Nanobody substitutions against acyl-coenzyme A thioesterase THEM4

Target, THEM4 from Bacteria candidate phyla (possibly one domain): MDESKLSDDHFCFACGGRNRQGLRIRFEYPEPGRCRAVWTPEKRFQGWKGILHGGIISTLLDEALAHARGAEGRGAGEAAVTAEMTVRFKKPVQIGIPVVLEGRVVSARGRLIECLSTLRDGEGNELASASGKLVKCS

Starting nanobody: QVQLVESGGGLVRPGGSLRLSCAASGSSRSFDLMGWYRQAPGKQRELVARIAENGYTQYADSVKGRFTISRDNAKNAVYLQMNSLKPEDTAVYYCNATRLPPPITRYWGQGTQVTVSS

This is the structural model for those sequences.
């Protein structure tokens, strides 16, 4: 696939508003290089009873890496793809209890963008985190 | 200005029950999380139980099966039914209400003493 022609039809599993069966994360962009969302784990995404599946946690964290460049980082000609991601799982994430997802840009050099993402509870405790390298398509 | 008003603390014998109540005033807007924390002398404040607006709950392991949290969203109130109380449950219990998103905004009551002794 020619990555310079990537487009968003709003059906992304993670943030797509048209994908009714997806996670439907709604990001805000409080400042350049940062994104944030409040999201509540639903039972249909559980792994072990009452605990959010680790793959879903990874999807949340990956999406926050992707959104960290702001809304403009999702537009045509500015698309980037995740080349690698490292996830650290620190505490179980409870179904039904809202969490705070955040992403931020750490550095940008040429086509390489390094980002961090975190998932925190209502006390501010880190439940999981990721670091990632994104590559701009152009 | 949000104020949390607690009631229901007191002295009870081991095996007894107490029901704590807390209501928020000064705002009609709901809270993402409401709950109870406790602090015993010489210890750090710890989560006892919390309940999300959707009714999902989370409990400290030490109280599971003995305590039940509930909330009334219309009244902005949260309750803690404490059964089978033990001396180690003795603490000041604090009501908490939390709003998301960041910065996380947390509101605290002044605390109510629960003492379990023979």
């Amino acid at each position: 696939m020619d990555e310079s022609k990537l487009s968003d039809d709003h059906f992304c599993f993670a943030c797509g508003g048209r994908n009714r069966q997806g996670l439907r994360i709604r990001f805000e962009y409080p400042e350049p290089g940062r994104c944030r969302a409040v999201w509540t784990p639903e039972k249909r995404f559980q792994g072990w009873k009452g605990i959010l599946h680790g793959g879903i946690i990874s999807t949340l964290l990956d999406e926050a890496l992707a959104h960290a460049r702001g809304a403009e980082g999702r537009g045509a000609g500015e698309a980037a793809v995740t080349a690698e991601m490292t996830v650290r799982f620190k505490k179980p994430v409870q179904i039904g209890i809202p969490v705070v997802l955040e992403g931020r840009v750490v550095s940008a050099r040429g086509r390489l963008i390094e980002c961090l993402s975190t998932l925190r509870d209502g006390e501010g405790n880190e439940l999981a985190s990721a670091s990632g390298k994104l590559v701009k398509c152009s | 200005q949000v104020q949390l008003v607690e009631s229901g603390g007191g002295l009870v014998r081991p095996g007894g029950s107490l029901r704590l109540s807390c209501a928020a005033s000064g705002s009609s807007r709901s809270f993402d999380l409401m709950g109870w924390y406790r602090q015993a002398p010489g210890k750090q404040r710890e989560l006892v139980a919390r309940i999300a607006e959707n009714g999902y709950t989370q409990y400290a392991d030490s109280v599971k099966g003995r305590f039940t949290i509930s909330r009334d969203n219309a009244k902005n109130a949260v309750y803690l039914q404490m059964n089978s109380l033990k001396p180690e449950d003795t603490a000041v219990y604090y009501c908490n209400a939390t709003r998301l998103p960041p910065p996380i905004t947390r509101y605290w009551g002044q605390g109510t003493q629960v003492t379990v002794s023979s």

The site on the target combines strand residues, including R34, R36, V38 and V100, with loops carrying E28, Q94 to P98 and G122 to G124. The nanobody starts with L33 of CDR1 on target P98, and N54, Y56 and Q58 of CDR2 along target Q94 to G96. Its L100, P101 and P102 in CDR3 lie over target P98, V38 and R36, while its Y37, R50 and R106 surround target E123.

Numbering is sequential along each chain, with no antibody scheme. All structures and effects on binding are a model's informed guesses, not measurements. Each candidate is made from the parent sequence, the best design up to that point, and compared with it.

1. The binder with R to L at position 106 is a weaker predicted hit than the parent sequence. The CDR3 arginine packs against target E123 and forms a salt bridge with it, whereas leucine only grazes target G122. Losing the charge pair is the likely cost.

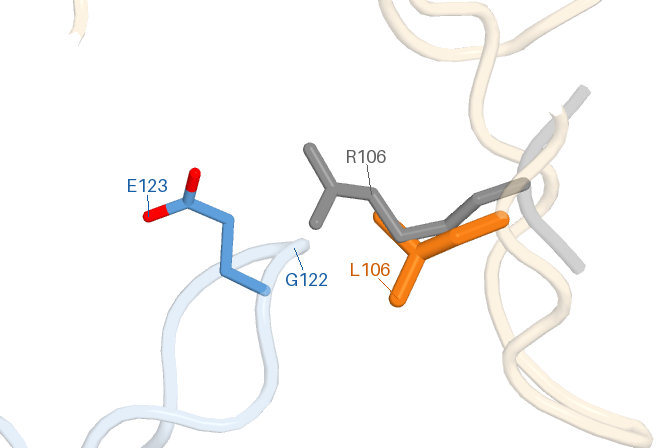
R to L at position 106 near target G122 and E123, with the old side chain gray, the new one orange and target residues blue. Each close-up shows one of several predicted models, with close polar atoms joined by dashes; a bond that most other predictions lack is treated as absent in the text.

2. All told, the variant with Y to D at position 56 is predicted to bind much more weakly. The tyrosine lies against target I95 and G96, and with aspartate the model cannot place the nanobody reliably. A short, charged side chain is probably a poor cover for this nonpolar patch.

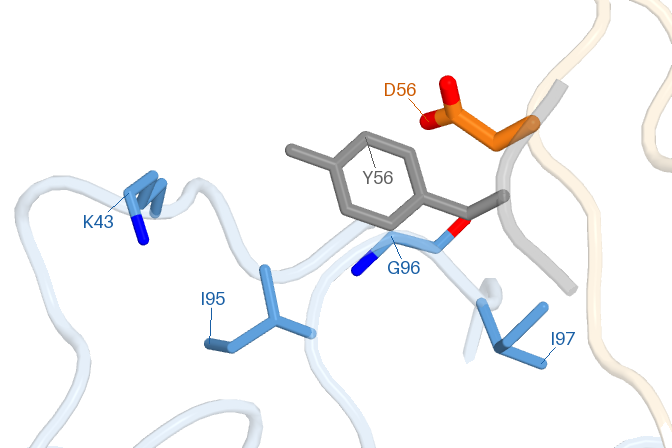
Y to D at position 56, with target I95, G96 and I97.

3. Combining Y to S at position 56 with L to I at position 100 gives a predicted affinity loss. Serine still meets target G96 but no longer reaches I95. Isoleucine keeps the leucine's contacts with target V38 and P98 and adds G122. The lost packing is a plausible cause, though either substitution could contribute.

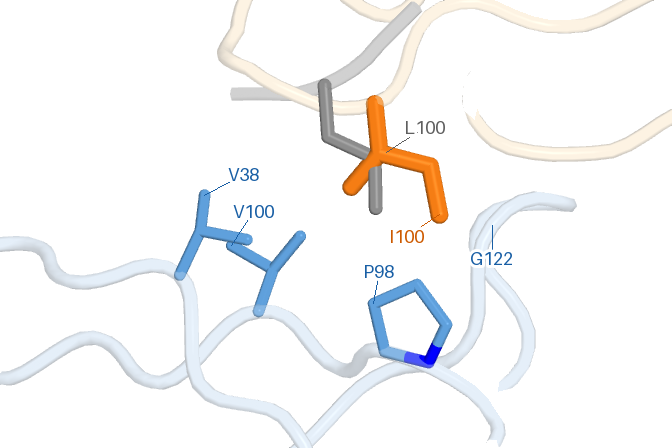
L to I at position 100, with target V38, P98, V100 and G122.

4. With L to F at position 33 and R to K at position 106, the binder is a far weaker predicted hit. The parent residues rest on target P98 and E123, respectively. Lysine preserves the positive charge, but the pair yields no dependable structure, so contacts cannot explain the drop.

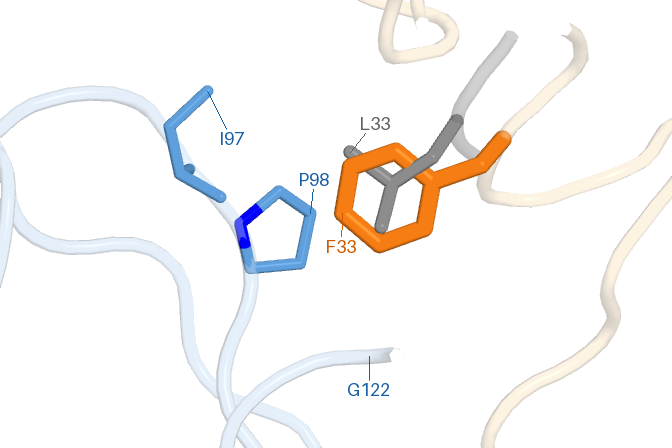
L to F at position 33, with target I97, P98 and G122.

5. The variant with Y to E at position 56 and P to A at position 102 is expected to bind more weakly. Glutamate touches target G96 and I97 but gives up I95. Alanine stays on target R36, and binder I104 picks up target V100. The new contacts apparently do not make up for removing the two rings.

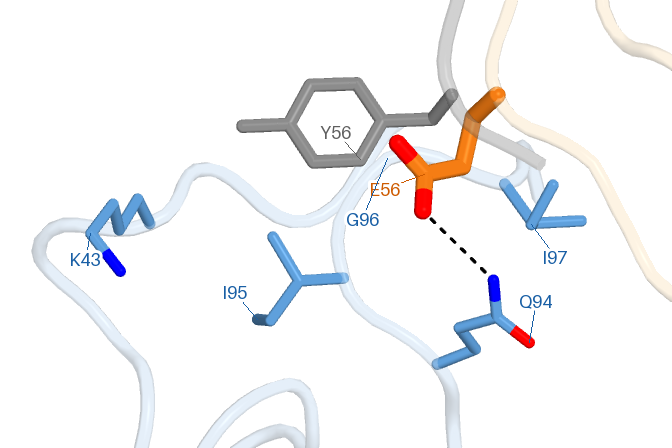
Y to E at position 56, with target Q94 to I97.

6. R to H at position 50, together with L to I at position 100, brings a large predicted affinity loss. No trustworthy complex emerges. Histidine is shorter than arginine and mostly neutral, so it may fail to keep the salt bridge to target E123, but its effect is not isolated.

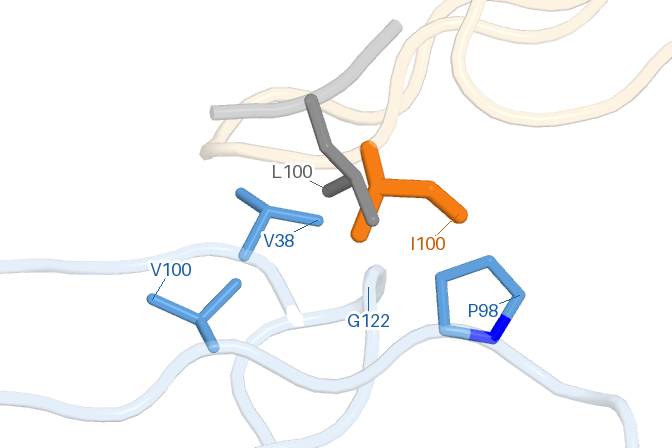
L to I at position 100, beside target V38, P98 and V100.

7. The binder with L to W at position 33 and P to K at position 102 is a much weaker hit in the prediction. Its placement is uncertain. Tryptophan could crowd target P98, and lysine puts a positive charge where proline packs on target R36, so either might be responsible.

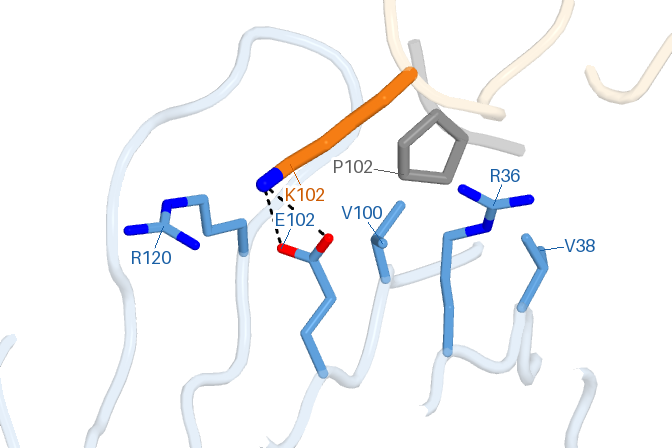
P to K at position 102, with target R36, V38 and E102.

8. Overall, the variant with L to V at position 33 and Y to F at position 56 is modelled as binding far more weakly. Valine shortens the side chain on target P98, and phenylalanine removes the hydroxyl from the ring on target I95 and G96. Both changes are conservative, yet the model settles on no clear arrangement, leaving the loss unexplained.

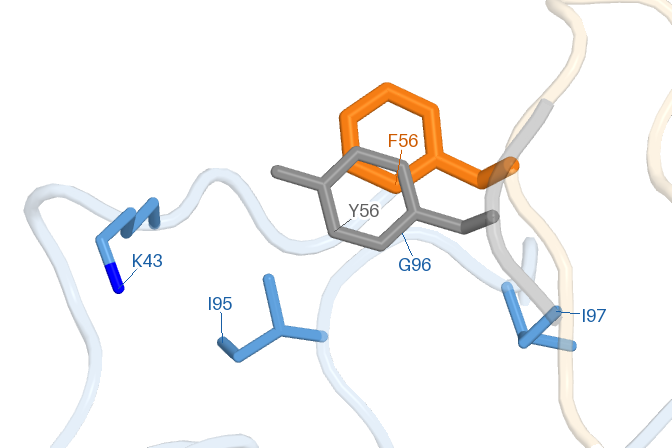
Y to F at position 56, with target I95, G96 and I97.

9. P to N at position 101 gives a predicted affinity gain. Proline packs on target V38, while asparagine only brushes R36 and V38. However, the backbone of neighboring binder L100 gains a hydrogen bond to target R36, suggesting that removing the proline lets CDR3 settle more favorably. This candidate becomes the parent sequence.

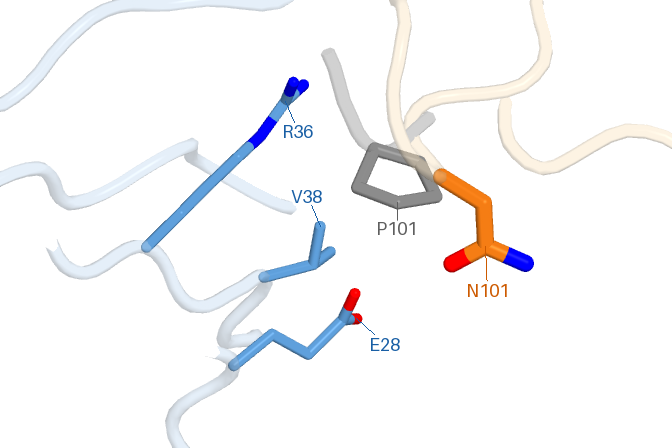
P to N at position 101, with target E28, R36 and V38.

10. The binder with L to P at position 33 and R to N at position 50 is a far weaker predicted hit than the new parent. The model gives no reliable binding position. Proline may distort the backbone facing target P98, and neutral asparagine cannot form the salt bridge to target E123.

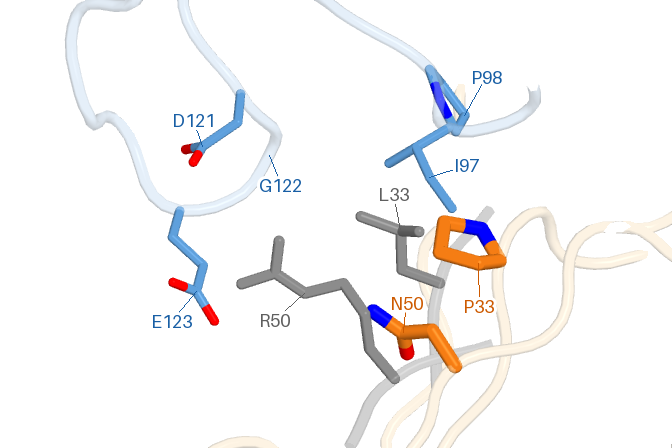
L to P at position 33 and R to N at position 50, with target P98 and E123.

11. Taken together, N to E at position 101 and P to S at position 102 are predicted to strengthen binding. Position 101 trades its faint contacts for a backbone hydrogen bond to target R36. Serine stays against R36 but drops the contact with target E28 that proline makes in the parent. The added hydrogen bond may explain the gain, and both substitutions are carried forward.

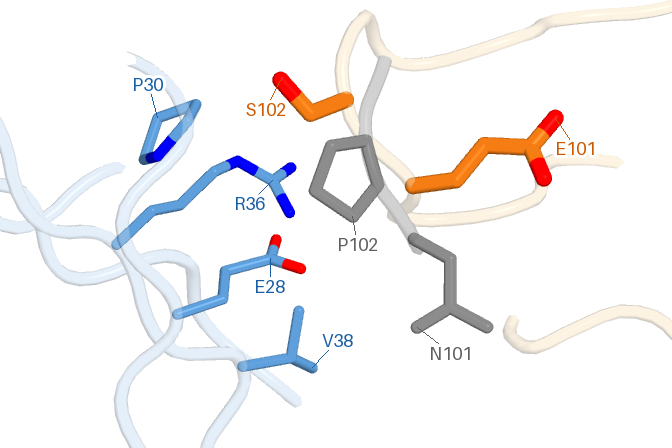
N to E at position 101 and P to S at position 102, with target E28, R36 and V38.

12. L to F at position 100 with R to Q at position 106 produces a large computed affinity loss. Phenylalanine keeps target V38, P98 and V100 and adds V99 and G122, but the backbone hydrogen bond to R36 disappears. Glutamine hydrogen-bonds to the backbone of target G122 instead of pairing with E123. Binder I104 also gains packing on target V100 and G122, so extra contacts seem not to replace the lost polar interactions.

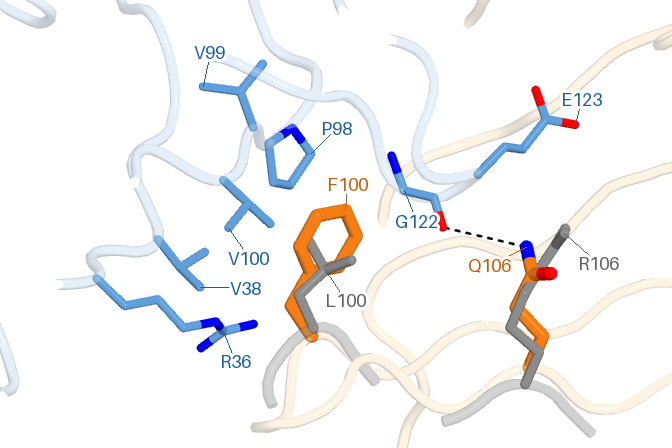
L to F at position 100 and R to Q at position 106, with target R36, P98, G122 and E123.

13. With L to F at position 33 and T to G at position 98, the binder is a much weaker predicted hit. The threonine has only a glancing contact with target G122, but glycine could loosen the base of CDR3. Without a credible complex, that remains speculation.

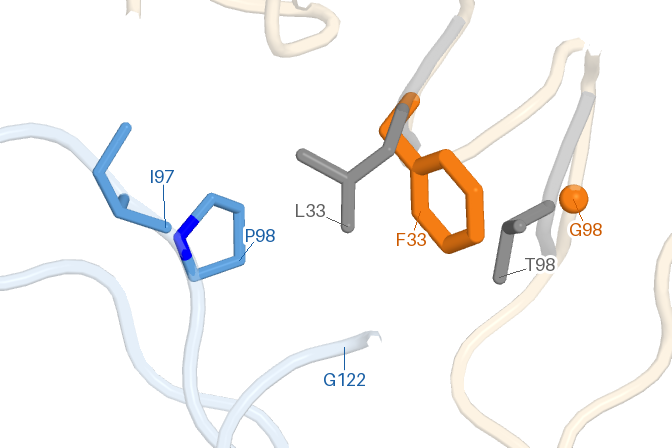
L to F at position 33 and T to G at position 98, with target I97, P98 and G122.

14. In sum, the variant with Y to I at position 56 and S to W at position 102 is expected to bind far more weakly. Isoleucine touches target G96 and I97 but misses I95, while tryptophan covers target P30 and R36. Binder E101 loses its hydrogen bond to target R36, and binder R106 trades its salt bridge to E123 for a hydrogen bond to the G122 backbone. The substitutions appear to unsettle contacts beyond their own positions.

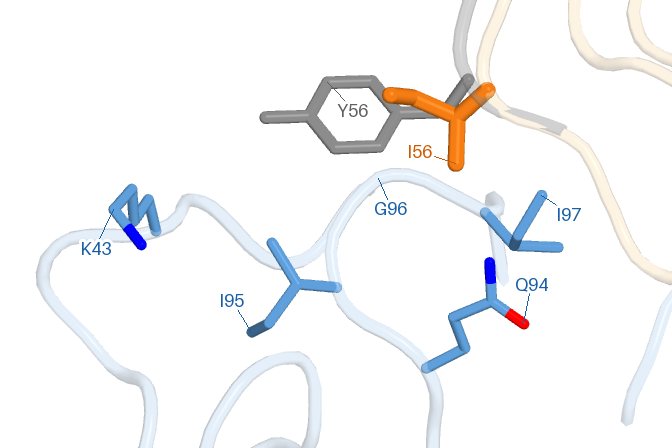
Y to I at position 56, with target Q94, I95, G96 and I97.

15. Y to R at position 56 results in a predicted affinity loss. Arginine retains target G96 but not I95. Since aspartate also fares worse here, the position seems to favor the tyrosine's shape over either charge.

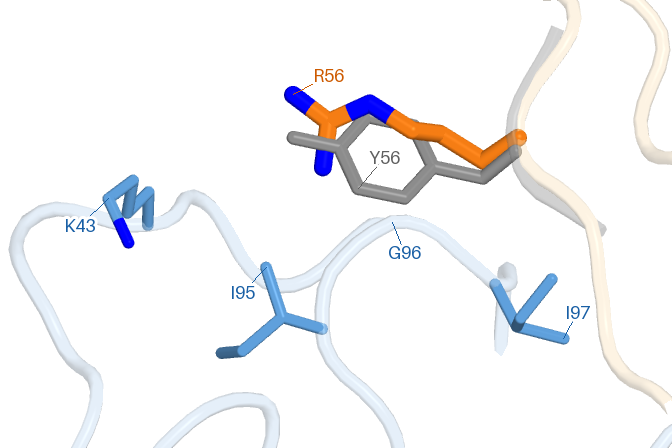
Y to R at position 56, with target K43 and I95 to I97.

16. The binder with L to F at position 33 alone is a weaker predicted hit. The ring keeps target P98 and adds I97, but binder R106 again leaves its salt bridge with target E123 for the G122 backbone. The extra bulk probably shifts the interface at the expense of that charge pair.

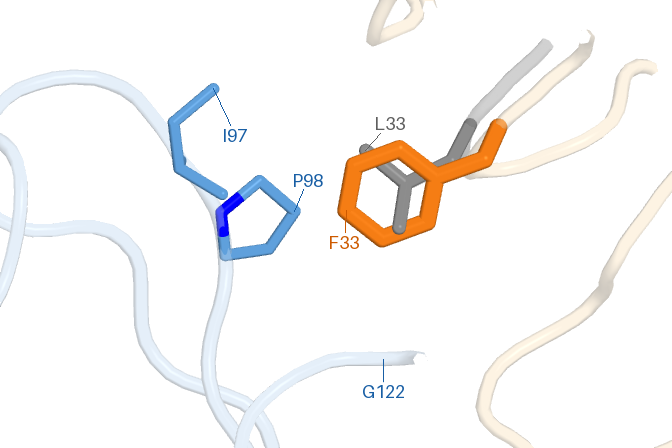
L to F at position 33, beside target I97, P98 and G122.

17. On balance, the variant with S to P at position 102 and P to E at position 103 is predicted to bind more strongly. Position 103 has no steady contact as proline, but as glutamate it forms salt bridges with target R34 and R36. The restored proline at 102 makes a backbone hydrogen bond to R36 as binder E101 loses its own. Binder E101 now packs on target V38, and binder I104 on target V100. The salt bridges plausibly outweigh the like charges that now lie close together: binder E101 with target E28, and binder E103 with target E102. Both substitutions are kept.

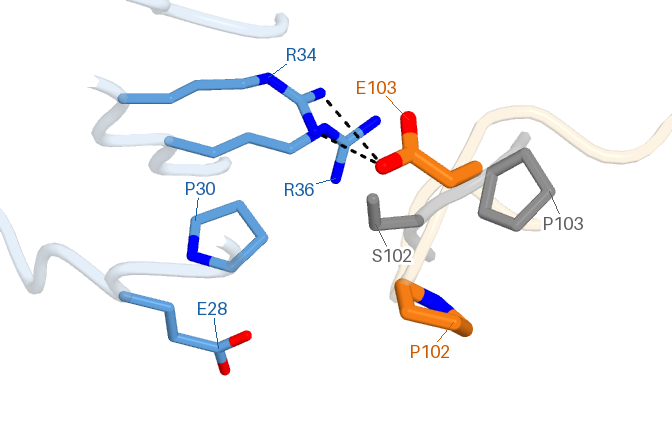
S to P at position 102 and P to E at position 103, with target E28, R34 and R36.

Candidate 17 is the best design overall, with a confidently modelled interface and much stronger predicted binding than the start. Its net substitutions are P to E at positions 101 and 103.

Final nanobody: QVQLVESGGGLVRPGGSLRLSCAASGSSRSFDLMGWYRQAPGKQRELVARIAENGYTQYADSVKGRFTISRDNAKNAVYLQMNSLKPEDTAVYYCNATRLEPEITRYWGQGTQVTVSS

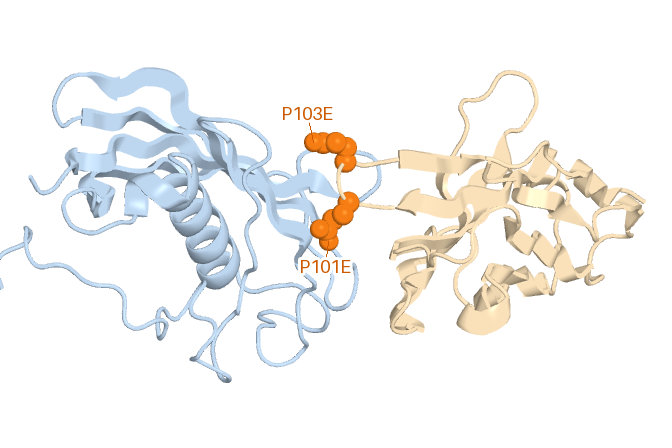
The final complex, with the target pale blue, the binder pale orange and side chains that differ from the start as orange spheres.

For this target, the predictions favor a CDR3 that offers backbone hydrogen bonds to target R36 and an acidic side chain at position 103 for target R34 and R36. Replacing proline at 101 helps, although the gain does not seem to need a charge. Around target E123, the predictions favor binder R106, alongside R50 and the hydrogen bond from Y37. R50 is only changed in pairs, and Y37 is never varied.

On the nonpolar surface, they favor tyrosine at 56 for target I95 and G96, and leucine at 33 for target P98. Leucine also suits position 100, over target V38, P98 and V100, though its replacements are never tested alone. The changes to avoid are extra bulk at 33, loss of the tyrosine at 56, and any added packing that costs the salt bridges to target E123 or the hydrogen bonds to target R36.